# A minibinder for a lasso peptide biosynthesis PqqD family chaperone

Target chaperone sequence: MSESSIFLTDVIAQDQGIVASDMAGEKVMLSVERGKYYNLGKTGGVIWDLIQSPVSVAGVIELLTDRYSVDRETCEQDVLPFLEKLRADGLIIVKAR

Starting sequence of the 93-residue binder: NLSVRGDPLAFEGFLKMVETLSPEERRIALERLFKNLVKEYREVERELEETEDEEEREYLRYMLREMRKQKRKIAEILGFKDEEELRRYLESQ

The two are predicted to dock like this:
Amino acid sequence: MSESSIFLTDVIAQDQGIVASDMAGEKVMLSVERGKYYNLGKTGGVIWDLIQSPVSVAGVIELLTDRYSVDRETCEQDVLPFLEKLRADGLIIVKAR
Amino acid sequence: NLSVRGDPLAFEGFLKMVETLSPEERRIALERLFKNLVKEYREVERELEETEDEEEREYLRYMLREMRKQKRKIAEILGFKDEEELRRYLESQ
């Protein structure tokens, strides 16, 4: 599997063609093009909303650490793989800085 | 958590979302989801054959049951008798 790493300096945003809805406090999404649905959960839904407009990965992590009072390293350990999954499935646009 | 294979909440949300699409877009989305579920179902079956841990095996069986329900529901929505009829229709195209 050929995967690019996502770096803290990358700028990310939602891709087009993704329909999303809040269901019982969790974000549920549909990619019509791929015929796939996703449940990002509560925290994943927060991240999804934060990247509605372009924002750096570092910016996302700063916002999450402030919101949840979690240490940066723990946040990075959880968020980076999540963003890689979104990128691999074509749900977000990633631009190197 | 990104994975939603067999997740009833995610599937219910998907069904609500497709109701907002045009009839043609809804049909395309449902057919594509069904094809993906068929593929994922086979992948989970292979994983079950290779998995030894009983707790993990029970989770895989749960996913298979939920995915089967979802495939049947899609076939019903699209007007087919059962999932087998829909699968044969799509494979013939």

The site spanned the target's strands around V19 to M23, V28 to L30 and G35 to L40, a helical turn at V32 to R34, and a patch running from F82 to L91. All structures and binding changes here were computed, not measured in the lab. Residues belong to the binder unless marked as the target's.

## The target's strands and helical turn

M17->I altered helix 1 of the starting design, which had no reliable pose from which to read contacts. The variant was predicted to leave the binder better able to bind, and became the running best. I17 rested on target V19, A20, S21 and L30, where a compact, branched side chain probably suited the largely nonpolar strand surface.

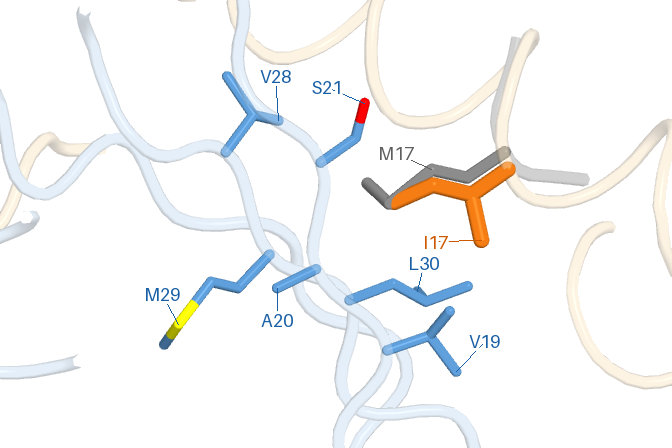
M17->I beside target V19 to S21 and V28 to L30, with the old side chain gray, the new one orange and the target blue. The close-ups each come from a single predicted structure, whose polar contacts are dashed; the discussion ignores those that don't recur across predictions.

E40->D shortened a helix 2 residue that grazed target K36. The modelled interaction was greatly reinforced, and the substitution was kept. D40 had no lasting contact, so its own interactions did not explain the gain. Elsewhere, D7, L9 and F14 picked up target N39, V28 and G35, respectively, while I17 left target A20 and S21.

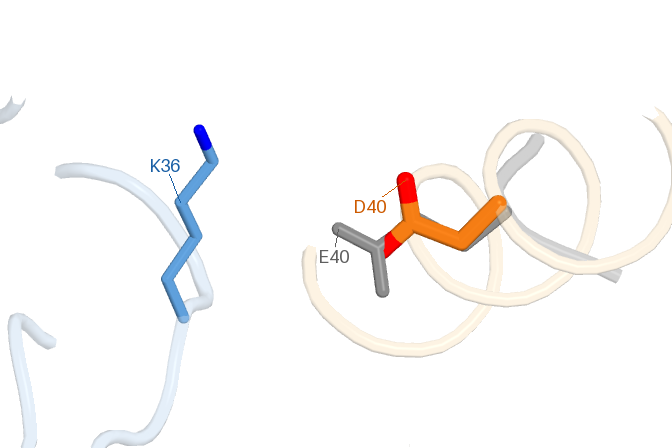
E40->D near target K36.

V18->L changed a helix 1 residue with no lasting target contact. Bearing it, the binder was predicted to bind far less strongly, and it was dropped. L18 also stayed off the target, but hydrogen bonds from the S3 and G6 backbone to target N39 and Y37 vanished. The effect was presumably indirect, perhaps through the binder's internal packing.

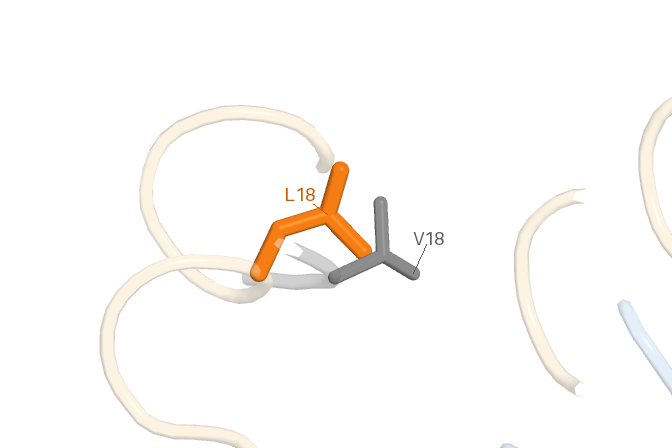
V18->L, with no target residue close enough to draw.

A29->I enlarged a helix 2 residue that brushed target V32 and G35. The variant was thought less able to bind and was set aside. I29 packed against target V32, but A10 lost target Y38, and F14 lost target G35 and K36. The added bulk may have levered helix 1 out of place.

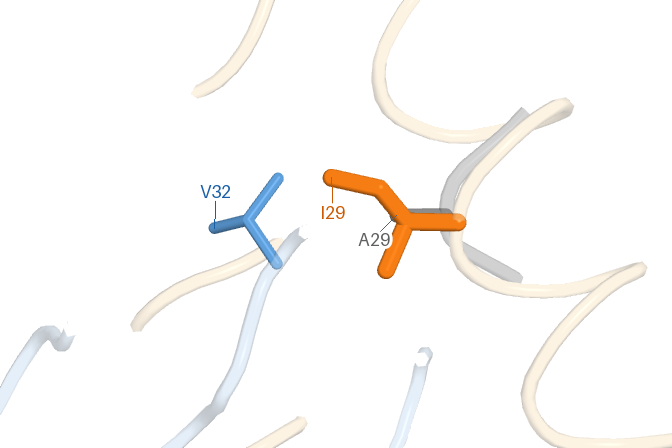
A29->I beside target V32.

## Around target Y37

F11->M + F14->N + Q70->E changed residues that all lay against target Y37. F14 also covered target L30, G35 and K36, and Q70, in helix 3, hydrogen-bonded to the tyrosine. The predicted interaction was severely undermined, and the set was rejected. No reliable pose remained. Removing both aromatic rings and putting a polar amide on a nonpolar surface could explain this, though no substitution could be blamed individually.

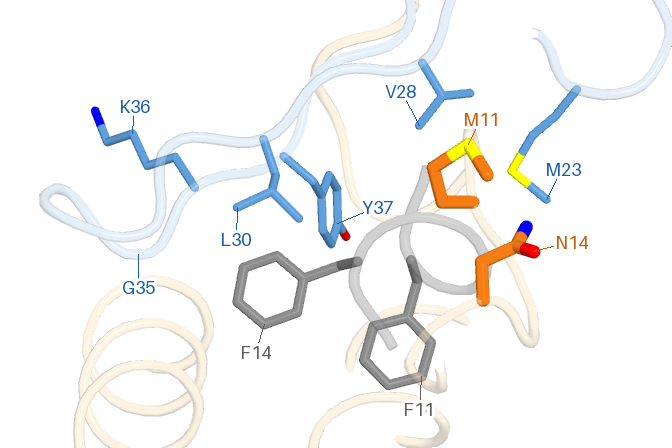
F11->M and F14->N, laid onto the earlier design's pose, near target M23, V28, L30 and G35 to Y37.

In E12->K + R42->P + Q70->E, the old E12 lay on target M23, R42 had no lasting contact, and Q70 packed against and hydrogen-bonded to target Y37. The binder was predicted to bind more strongly, and this became the running best. E70 kept both interactions, K12 only grazed target M23, and P42 stayed away. The N-terminal loop rearranged: L2's backbone bonded to target D89 and S3 met target K36 and Y38, while hydrogen bonds from S3, G6 and D7 were lost. Credit could not be assigned, but Q70->E alone now seemed an unlikely cause of the previous collapse.

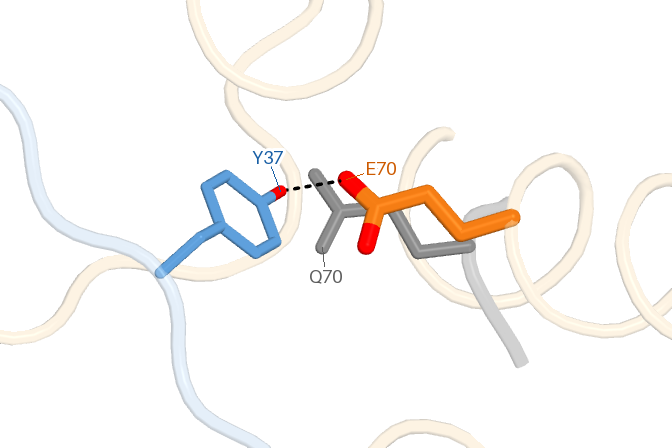
Q70->E beside target Y37.

L33->M replaced a helix 2 leucine lying on target Y37. The variant was expected to be less able to bind and was discarded. M33 touched target K36 as well as Y37, yet its longer, more flexible chain may have fitted less comfortably.

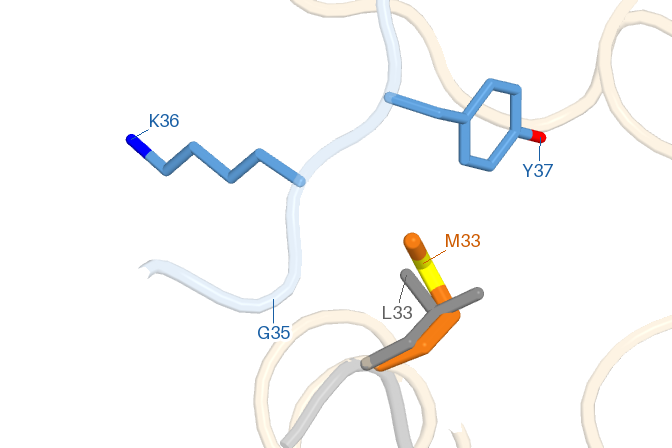
L33->M beside target G35, K36 and Y37.

L33->F put a ring in place of that same leucine against target Y37. The computed interaction was badly undermined, so leucine stayed. F33 contacted target G35 and Y37, while I17 lost target V28. The ring probably demanded more room than was available.

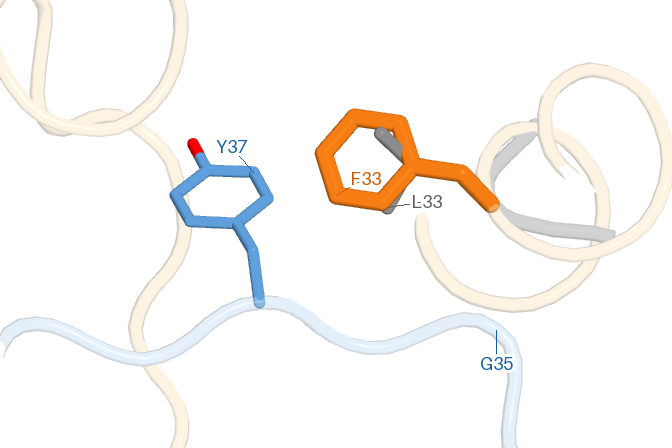
L33->F beside target G35 and Y37.

L33->A trimmed the side chain that had reached target Y37. Predicted binding strength was about unchanged, and the running best stood. A33 merely skimmed target G35; L21 met target V32 as A29 left it, and L9 reached target E26. Together, these variants suggested that excess length or bulk at position 33 mattered more than lost contact.

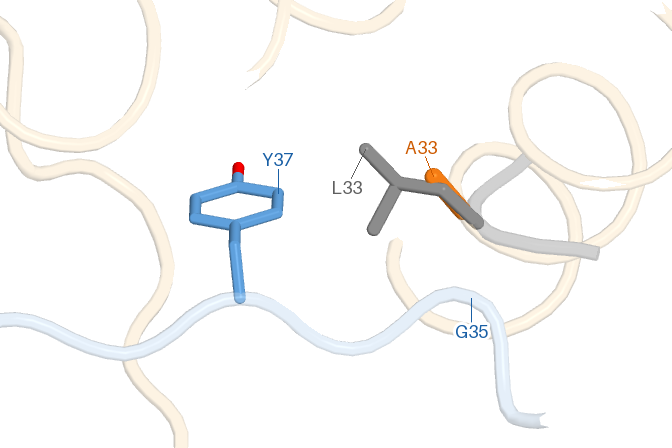
L33->A near target G35 and Y37.

## The edges of the site

S3->D + R32->Q replaced a serine on target K36 and Y38 and an arginine that lay on target E33 and hydrogen-bonded to the backbone of target V32 and E33. The variant was thought less able to bind and was not kept. D3 retained the serine's contacts but sat near the like-charged target D89. Q32 shifted to target R34 and G35 without the hydrogen bonds. Repulsion, lost bonding or both could have been responsible.

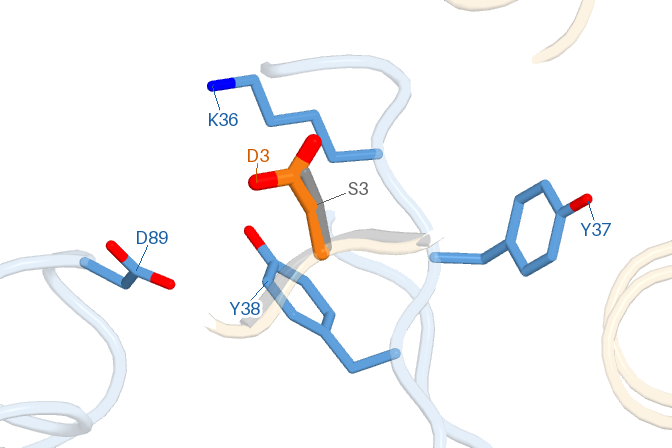
S3->D among target K36, Y37, Y38 and D89.

In K12->E + N36->G + E70->H, the old K12 grazed target M23, N36 hydrogen-bonded to the backbone of target R34 and G35, and E70 bonded to and packed on target Y37. The modelled interaction was greatly undermined, and the set was dropped. E12 rested on target M23, but G36 had no lasting contact and H70 scarcely reached target Y37. Losing both polar anchors was a plausible cause, and glycine can also loosen a helix, but these effects were not separated.

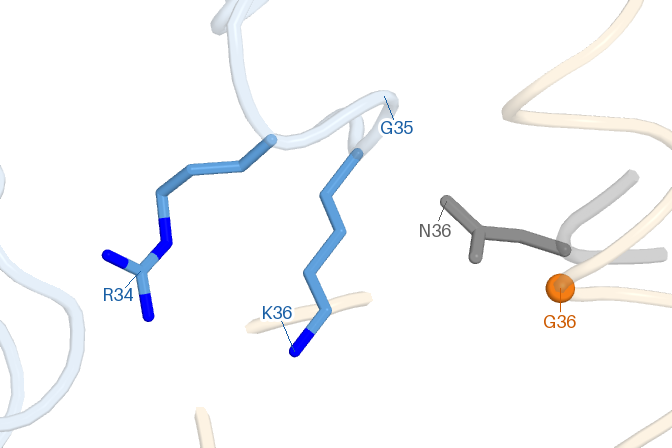
N36->G near target R34, G35 and K36.

## The binder's N-terminal loop

R5->S shortened a residue only lightly touching target Y37. The binder was predicted to bind less strongly, so arginine remained. S5 touched the tyrosine just as lightly, and K16 gained a hydrogen bond to target S21. The contacts did not explain the decline.

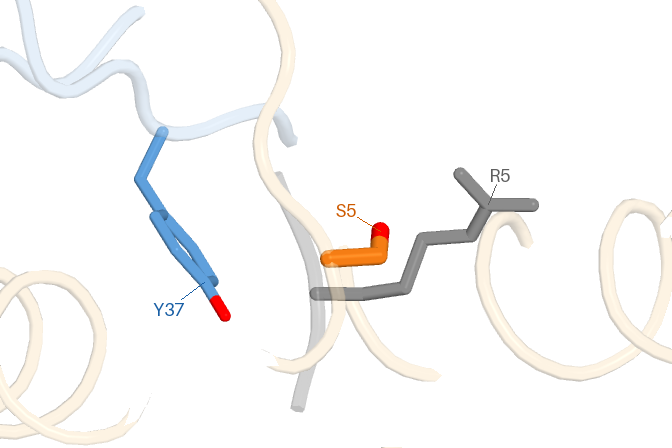
R5->S near target Y37.

L2->H replaced a leucine nestled against target Y38, K85 and L86, with its backbone bonded to target D89. The variant was expected to be less able to bind and was set aside. H2 contacted target Y38, L40, F82 and K85, but lost target L86 and the D89 bond, while V4 slipped off target Y38. A polar ring was probably a poor match for this mostly hydrophobic pocket.

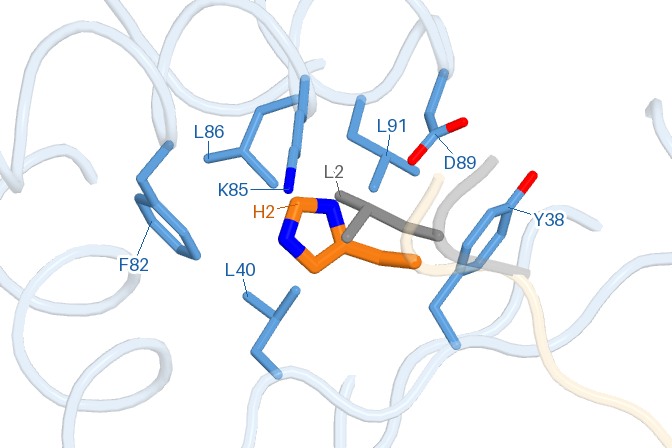
L2->H among target Y38, L40, F82, K85, L86, D89 and L91.

S3->K lengthened the serine lying on target K36 and Y38. The predicted interaction was undermined, and serine stayed. K3 formed a backbone hydrogen bond with target N39, and G6 and D7 gained bonds too. However, L2 lost its bond to target D89, and V4 lost its backbone pairing and packing with target Y37. The loop seemed to have traded one arrangement for a less favorable one.

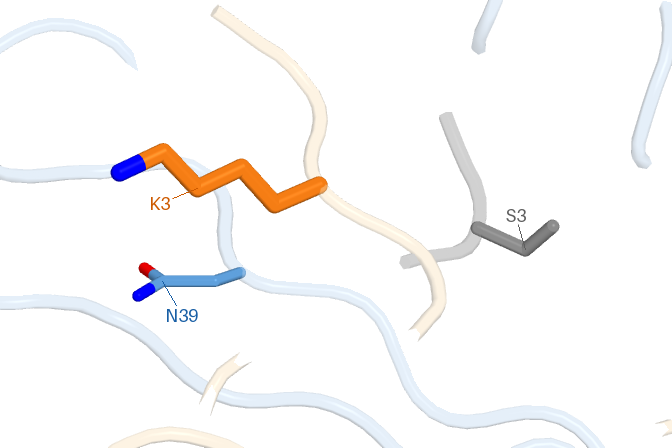
S3->K near target N39, with the old binder laid onto the new pose.

D7->E extended a side chain that brushed target Y37 and N39. The binder was predicted to bind with about the same strength, and the running best was retained. E7 brushed the same residues, suggesting that this peripheral position tolerated either acid.

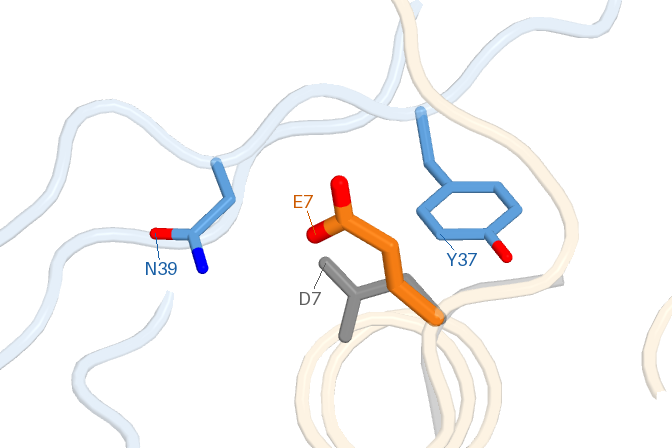
D7->E near target Y37 and N39.

L2->F + F14->A replaced the leucine on target Y38, K85 and L86, backbone-bonded to target D89, and the helix 1 ring on target L30 and Y37. The variant was thought better able to bind and became the running best. F2 kept the leucine's interactions, added target L40, F82 and L91, and paired its backbone with target N39. A14 still touched target Y37, while L33 spread onto target L30 and K36. Fuller hydrophobic filling of the pocket was an appealing explanation, but neither substitution was tested alone.

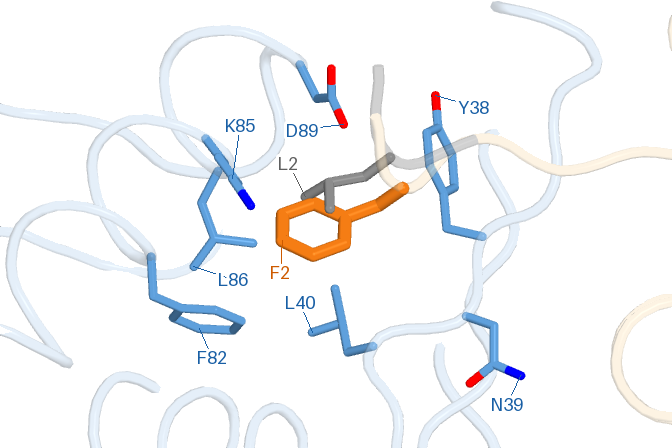
L2->F among target Y38, N39, L40, F82, K85, L86 and D89.

## The whole complex

The best design overall carried L2->F + E12->K + F14->A + M17->I + E40->D + R42->P + Q70->E. It had a confidently modelled interface and was predicted to bind far better than the start.

Final sequence: NFSVRGDPLAFKGALKIVETLSPEERRIALERLFKNLVKDYPEVERELEETEDEEEREYLRYMLREMRKEKRKIAEILGFKDEEELRRYLESQ

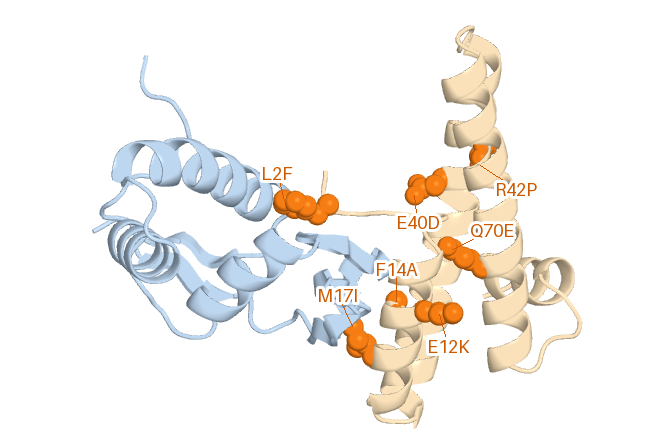
The final complex, with the target pale blue, the binder pale orange and side chains that differ from the start as orange spheres.

## What this target wants from a binder

The predictions favored a large hydrophobic side chain at position 2, in the pocket formed by target Y38, L40, F82, K85, L86 and L91. They also favored a loop that ran along the target's strand, with F2 and V4 backbone-paired to target N39 and Y37, and S3 and R5 left in place.

Target Y37 was the hub, surrounded by nonpolar V4, A10, F11, A14 and L33 and hydrogen-bonded to E70. Position 14 did not need a ring, at least alongside F2. Isoleucine at 17 suited the strand surface around target V19 and L30. R32 and N36 offered hydrogen-bond donors to the target's backbone at V32 to G35, though neither was tested alone.

The predictions argued against histidine at 2, lysine and possibly aspartate at 3, isoleucine at 29, and methionine or phenylalanine at 33. Residues off the interface mattered too: valine was strongly favored over leucine at 18, and aspartate over glutamate at 40.